# Binder replacements against a PRC-barrel domain-containing protein

The target is the PRC-barrel domain-containing protein from Nitrolancea hollandica Lb; the sequence shown may be one domain of it.

Target sequence: MTPPELLMMARIRAGMDVCDSEGVKIGTVEKIYTAADYGVPPPRFAPVVVEPYLRVDSDGKQLFIPFGAISDVTDDCVVLTVIRDRIGEQWWDQKPSFLKG

Starting binder sequence: HRPLVVRFKDPKGDYEARIMTLKELEEYVLRKYGSRDLVRFLRELVRRELKELKEGEVLVINMGFSEKSGRHYVSYFIRPEDEAQ

Predicted starting complex, target first:
Amino acid sequence: MTPPELLMMARIRAGMDVCDSEGVKIGTVEKIYTAADYGVPPPRFAPVVVEPYLRVDSDGKQLFIPFGAISDVTDDCVVLTVIRDRIGEQWWDQKPSFLKG
Amino acid sequence: HRPLVVRFKDPKGDYEARIMTLKELEEYVLRKYGSRDLVRFLRELVRRELKELKEGEVLVINMGFSEKSGRHYVSYFIRPEDEAQ
Repeated sequence: MTPPELLMMARIRAGMDVCDSEGVKIGTVEKIYTAADYGVPPPRFAPVVVEPYLRVDSDGKQLFIPFGAISDVTDDCVVLTVIRDRIGEQWWDQKPSFLKG
Repeated sequence: HRPLVVRFKDPKGDYEARIMTLKELEEYVLRKYGSRDLVRFLRELVRRELKELKEGEVLVINMGFSEKSGRHYVSYFIRPEDEAQ
């Protein structure tokens, strides 16, 4: 059975708005990183997952947002777990070394 | 023993950073989670990524656990040492 969060994440598309937890738009999805975009083999150990990521354009800056920071995906928006004021403390301005592109 | 920066996600969703060797990280993971699978994964990851480090860089590892899925989520970065704190 596909976990519910994977079904939610499968609806994410480039061009979608990204909103903070209060529904305020903070950016737009540029790229959805999948296993093919990783520079390492998938983990062999089932309880361990290399975190999936989005690349998001936010006012001309690139943010790399882990799927764990997504609370919901609506028809209009990828909704984050935090308000916009806490985005700066998340290290999302730093690209994980395992992502290609 | 090249030190790592390991960031652990706390229950509030914030990260707590610690400077650890691989051996200290393995011991911490066994004590906290009892997970030999996570230890093996981290050992392989660290040994592979340390080969890629240049002078003045550090490997940063973010770790979280999802109660919803029962899985450990890991991400990692190679960063300048002066920016990893």

The structures and the shifts in binding described here were all predicted by computation, and none was measured.

1. The first candidate carried three replacements on the binder's fourth strand, Y73->E, Y76->F and F77->N, and was computed to be unfavorable against the starting design. Y73 had lain against the target's V49, E51 and P52, Y76 against S97 and F98, and F77 against Q94, K95 and P96. The variant's placement on the target was not predicted with confidence, so its new contacts are unknown. Glutamate would put a negative charge beside the target's E51, a likely handicap, but the three replacements cannot be separated. The starting design remained the incumbent.

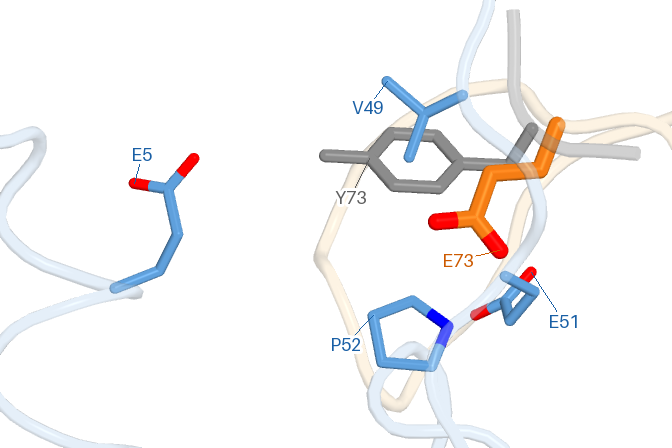
Y73->E laid onto the earlier design's pose, with the old side chain gray, the new one orange and the target's E5, V49, E51 and P52 blue. Here and below, any dashes link polar atoms that lie close in one sampled model; the description keeps to bonds found in a majority of the models.

2. E44->D, R71->H and S75->G were made together, and the combination was computed to be unfavorable. In the incumbent, E44 on helix 2 formed a salt bridge with the target's R44, R71 rested on P47 and V49, and S75 hydrogen-bonded to Y53 while touching F98. No reliable placement emerged for the variant. All three side chains became smaller, which probably cost reach or contact, though no single one can be blamed. The incumbent stayed.

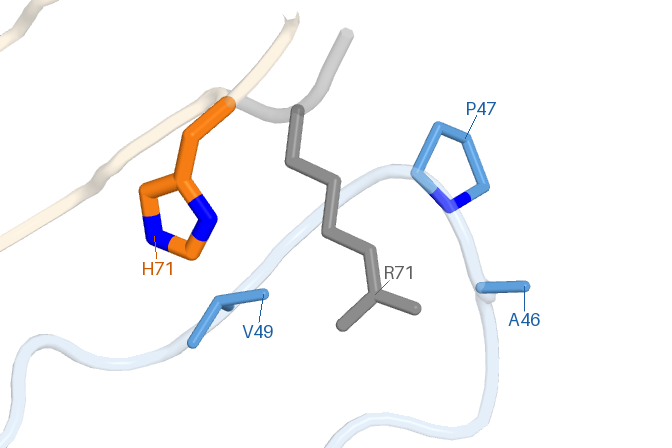
R71->H laid onto the earlier design's pose, with the target's A46, P47 and V49.

3. R40->Q, a single replacement on helix 2, was computed to be neither favorable nor unfavorable. R40 had lain along the target's F45, and Q40 did the same. Elsewhere, the binder's S66 gained a hydrogen bond to the target's E5, while R79 exchanged its hydrogen bond to Q94 for contact with W91. The positive charge at position 40 was apparently not needed, since a neutral side chain kept the same neighbor. The incumbent was not replaced.

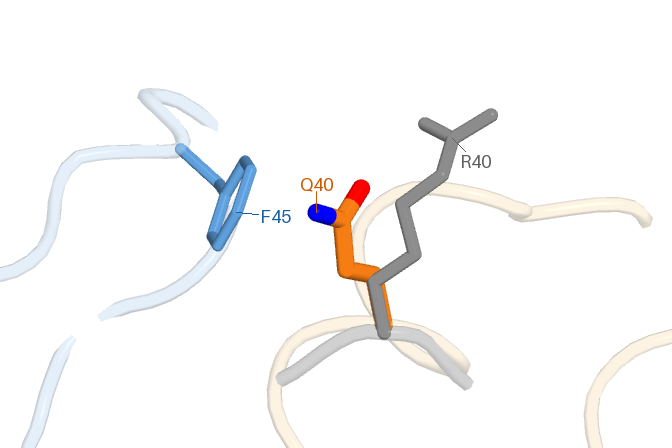
R40->Q beside the target's F45.

4. Y73->L, tested alone, was computed to be unfavorable. The tyrosine had covered the target's V49, E51 and P52; where leucine would settle is uncertain, because the predicted pose was not reliable. Leucine is greasy enough for V49 and P52 but has neither an aromatic ring nor a hydroxyl group, and that loss is the likely reason. The incumbent held, with Y73 in place.

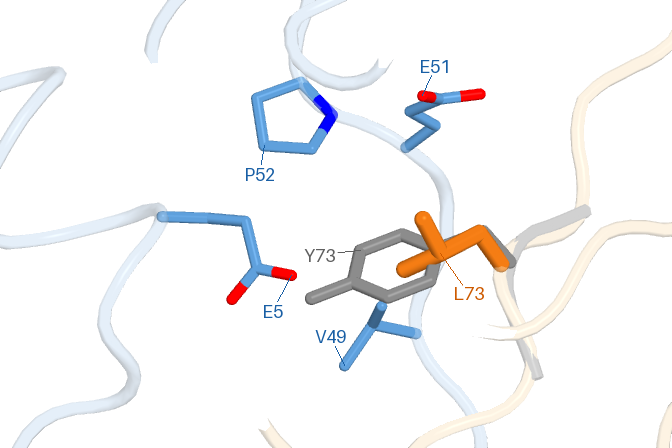
Y73->L with the target's E5, V49, E51 and P52.

5. R71->A, Y73->H and V74->S together were computed to be unfavorable. R71 had rested on the target's P47 and V49, Y73 on V49, E51 and P52, and V74 had paired backbone to backbone with V49 and E51. The variant had no dependable pose from which to read new contacts. Each replacement was smaller than the residue it displaced, so lost coverage is a plausible cause, shared among the three in unknown proportion. The incumbent was unchanged.

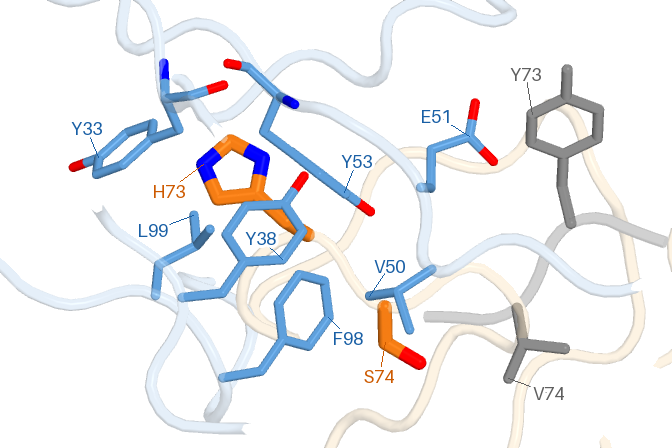
Y73->H and V74->S laid onto the earlier design's pose, with the target's Y33, Y38, V50, E51, Y53, F98 and L99.

6. D37->E and R40->F on helix 2, joined by G64->T on strand 3, were computed to be favorable as a set. D37 had touched the target's F45, whereas the longer E37 reached P47. F40 lost the steady contact that R40 had made with F45, and T64 only grazed E51. S66 again gained a hydrogen bond to E5, but the same gain had accompanied the neutral R40->Q, so it is a weak explanation. The contacts do not show which replacement helped. All three were carried forward in a new incumbent.

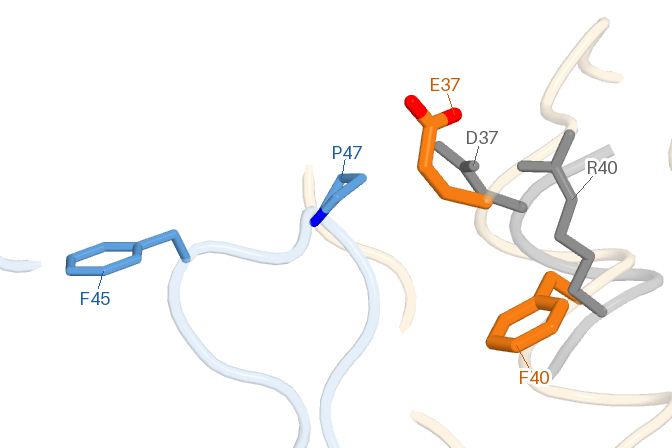
D37->E and R40->F with the target's F45 and P47.

7. A84->K, near the binder's C-terminus, was computed to be neutral. A84 had made only marginal contact with the target's W91, and K84 made no steady contact. Around it, P11 gained a backbone hydrogen bond to T81 and R79 moved from Q94 to W91, while S69 lost a hydrogen bond to E5. With so little contact at stake, the added charge probably had little to act on. The incumbent kept A84.

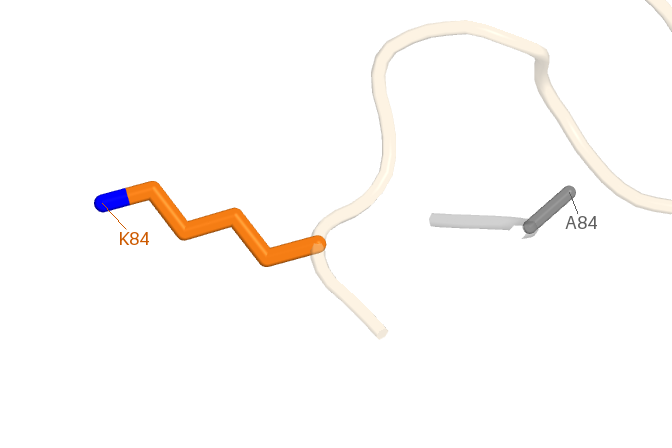
A84->K with the old binder laid onto the new pose; no target residue is close enough to be drawn.

8. Y76->R, a single replacement on strand 4, was computed to be strongly unfavorable. Y76 had hydrogen-bonded to the target's S97 through its backbone and set its side chain against F98. The arginine variant lacked a trustworthy placement, so the fate of those contacts is unknown. Exchanging an aromatic ring beside F98 for a flexible, charged chain is the likely problem. Y76 stayed in the incumbent.

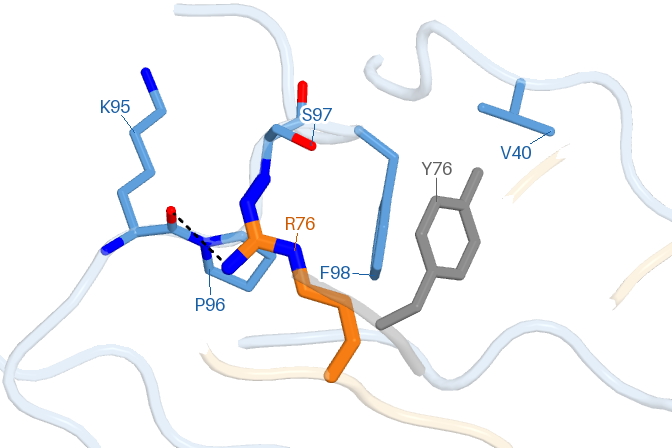
Y76->R with the target's V40, K95, P96, S97 and F98.

9. E49->L, H72->L and Y76->M were introduced together and computed to be strongly unfavorable. E49 had only brushed the target's S97. H72 had paired through its backbone with P47 and V49 and touched V48 with its side chain, and Y76 had held S97 and F98. The prediction gave no firm new pose. Losing the aromatic ring at position 76 may have contributed, but the result belongs to the whole set. The incumbent was retained.

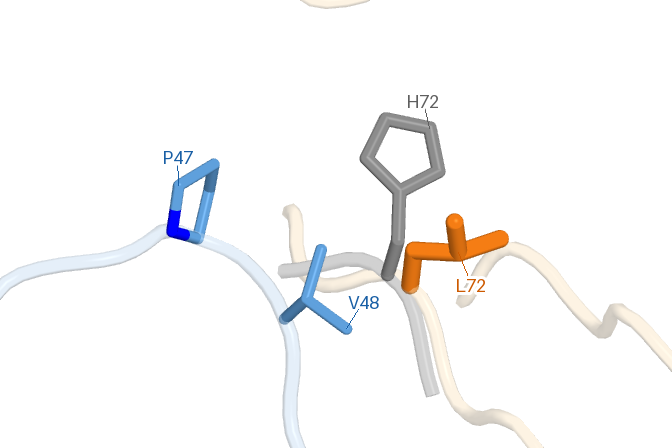
H72->L with the target's P47 and V48.

10. K9->P on strand 1 was computed to be favorable. The lysine side chain had hydrogen-bonded to the backbone of the target's G68, and P9 made no steady contact. Other contacts changed: G13 gained a backbone hydrogen bond to Q90, E37 touched F45, and H72 shifted from V48 to P47. The lost lysine bond was evidently dispensable in the prediction, but why proline did better is not clear from the contacts. P9 entered the new incumbent.

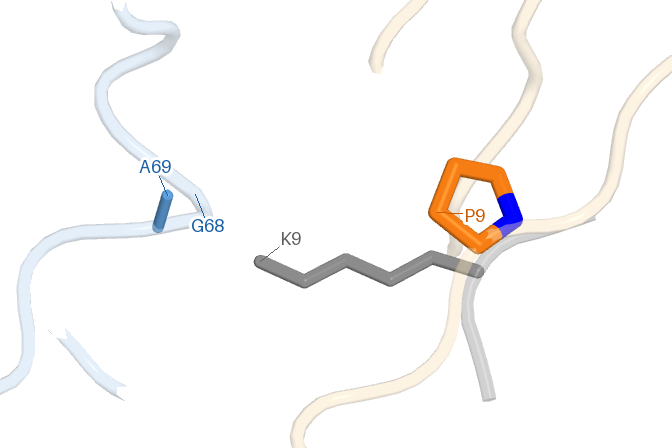
K9->P with the target's G68 and A69.

11. K68->P, Y73->R and A84->V together were computed to be unfavorable. K68 had touched the target's P4, and P68 did not. R73 kept contact with V49 and E51 and formed a salt bridge with E51, but lost P52. V84 gave up A84's faint contact with W91, the whole pose shifted, and R71 came away from V49. The new salt bridge apparently did not make up for the other changes, although the separate contributions are unknown. The incumbent kept Y73.

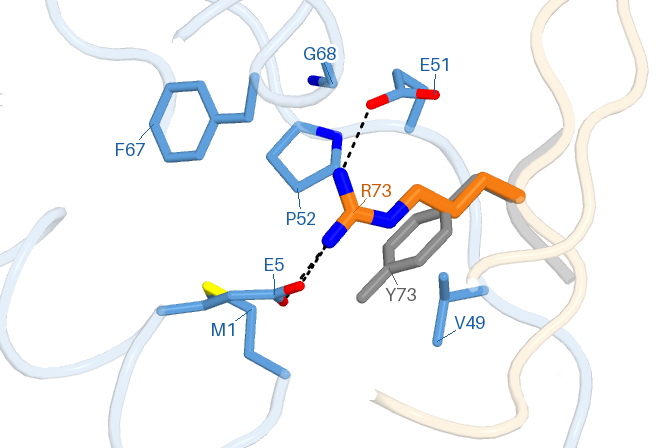
Y73->R with the target's M1, E5, V49, E51, P52, F67 and G68.

12. P3->L, K51->P and V74->I formed a combination computed to be favorable. Positions 3 and 51 made no steady target contact before or after. I74 preserved the backbone pairing of V74 with the target's V49 and E51. Nearby on helix 2, F40 came to rest on R44, and E44 formed a salt bridge with it. Isoleucine is a slightly larger greasy side chain that plainly suited the strand, but its share of the gain is unproven. All three replacements passed into the new incumbent.

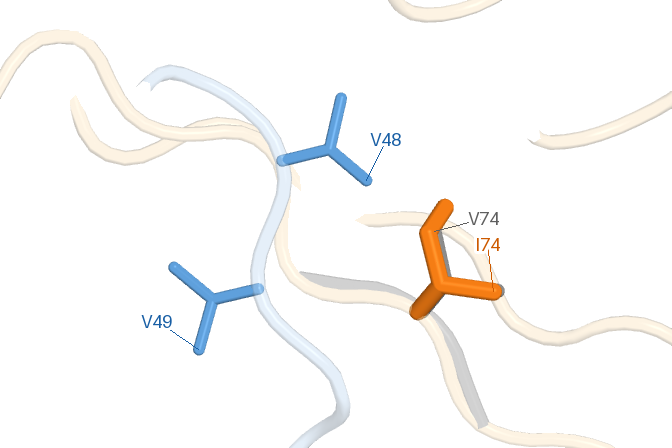
V74->I with the target's V48 and V49.

13. V29->A on helix 1 was computed to make no real difference. Neither side chain had a steady contact with the target. H72 regained V48, while the E44 salt bridge with R44 and the contact between R79 and W91 disappeared. A small trim away from the interface would be expected to matter little. The incumbent kept V29.

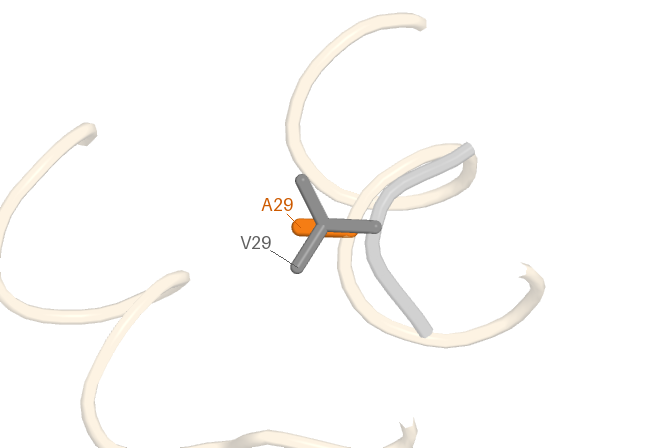
V29->A; no target residue is close enough to be drawn.

14. F40->R was likewise computed to be neutral. F40 had lain against the target's R44 and F45; R40 held neither steadily, and E44 lost its salt bridge with R44. Arginine brings a positive charge toward the positive R44, which may explain the lost contact, yet the predicted binding hardly changed. The incumbent retained F40.

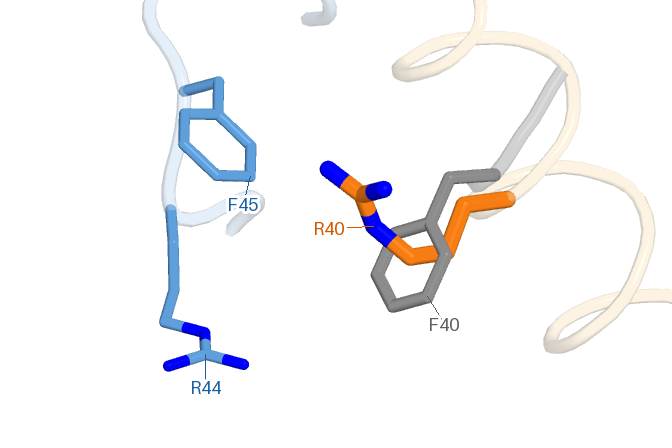
F40->R with the target's R44 and F45.

15. E52->K on helix 2 was computed to be favorable. Neither E52 nor K52 touched the target steadily. P11 gained contact with T81 and H72 with V48, while E37 lost F45, F40 lost R44 and F41 lost P43. This mixed exchange does not explain the improvement. K52 was carried into the new incumbent.

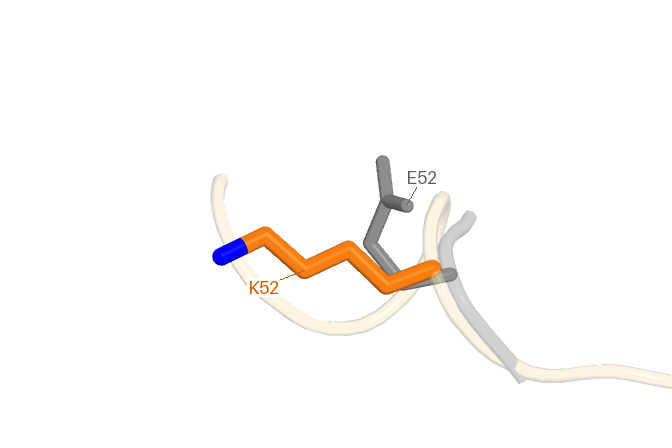
E52->K; no target residue is close enough to be drawn.

16. E49->K, also on helix 2, was computed to be strongly unfavorable. E49 had made only slight contact with the target's S97, and the lysine variant had no confidently predicted position. The replacement reverses the charge, which may matter, but so faint a contact cannot account for so large a drop. The incumbent kept E49.

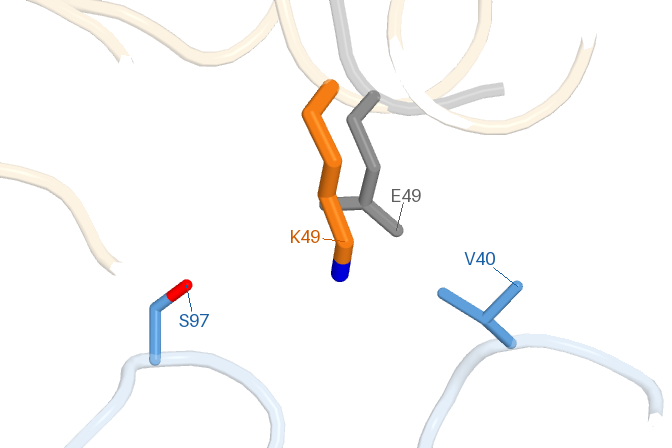
E49->K with the target's V40 and S97.

The overall best was therefore the incumbent carrying K52. It combined P3->L, K9->P, D37->E, R40->F, K51->P, E52->K, G64->T and V74->I, and was computed to be strongly favorable relative to the starting design.

Final binder sequence: HRLLVVRFPDPKGDYEARIMTLKELEEYVLRKYGSRELVFFLRELVRRELPKLKEGEVLVINMTFSEKSGRHYISYFIRPEDEAQ

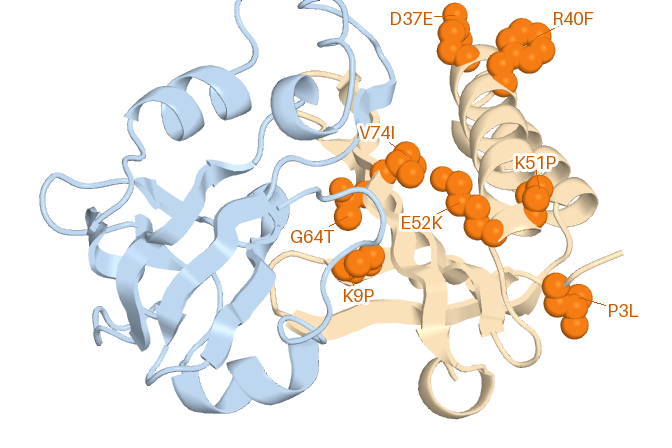
The whole final complex, with the target pale blue, the binder pale orange and the side chains that differ from the start shown as orange spheres.

What this target wants, as far as the predictions show, is a binder strand laid along its own. In the final model, binder residues 72, 74 and 76 pair through their backbones with the target's P47, V49, E51 and S97. The predictions favor keeping tyrosine at 73, where it meets E5, V49, E51 and P52. Leucine alone was unfavorable there, as were sets containing glutamate, histidine or arginine, so neither grease nor charge alone appears to be an adequate substitute.

At 76, they favor an aromatic side chain against F98, and tyrosine in particular; arginine alone was strongly unfavorable. Phenylalanine and methionine failed only in company, so their own effects remain open. At 74, a branched, greasy residue is the safer choice: isoleucine appeared in a favorable set and serine in an unfavorable one. R71, S75 and F77 also carry contacts, and sets that altered them did poorly, but none was tested alone.

On helix 2, the predictions favor leaving E49 alone and avoiding lysine there, even though its visible contact is slight. Position 40 is forgiving, since glutamine in place of arginine, and later arginine in place of phenylalanine, changed little. Proline at 9 and lysine at 52 are worth keeping, though their benefit is not explained by direct contact. D14, which forms a salt bridge with the target's R86, and R7 and V60, which lie against W91, were never varied; keeping them is prudent, but their importance is untested.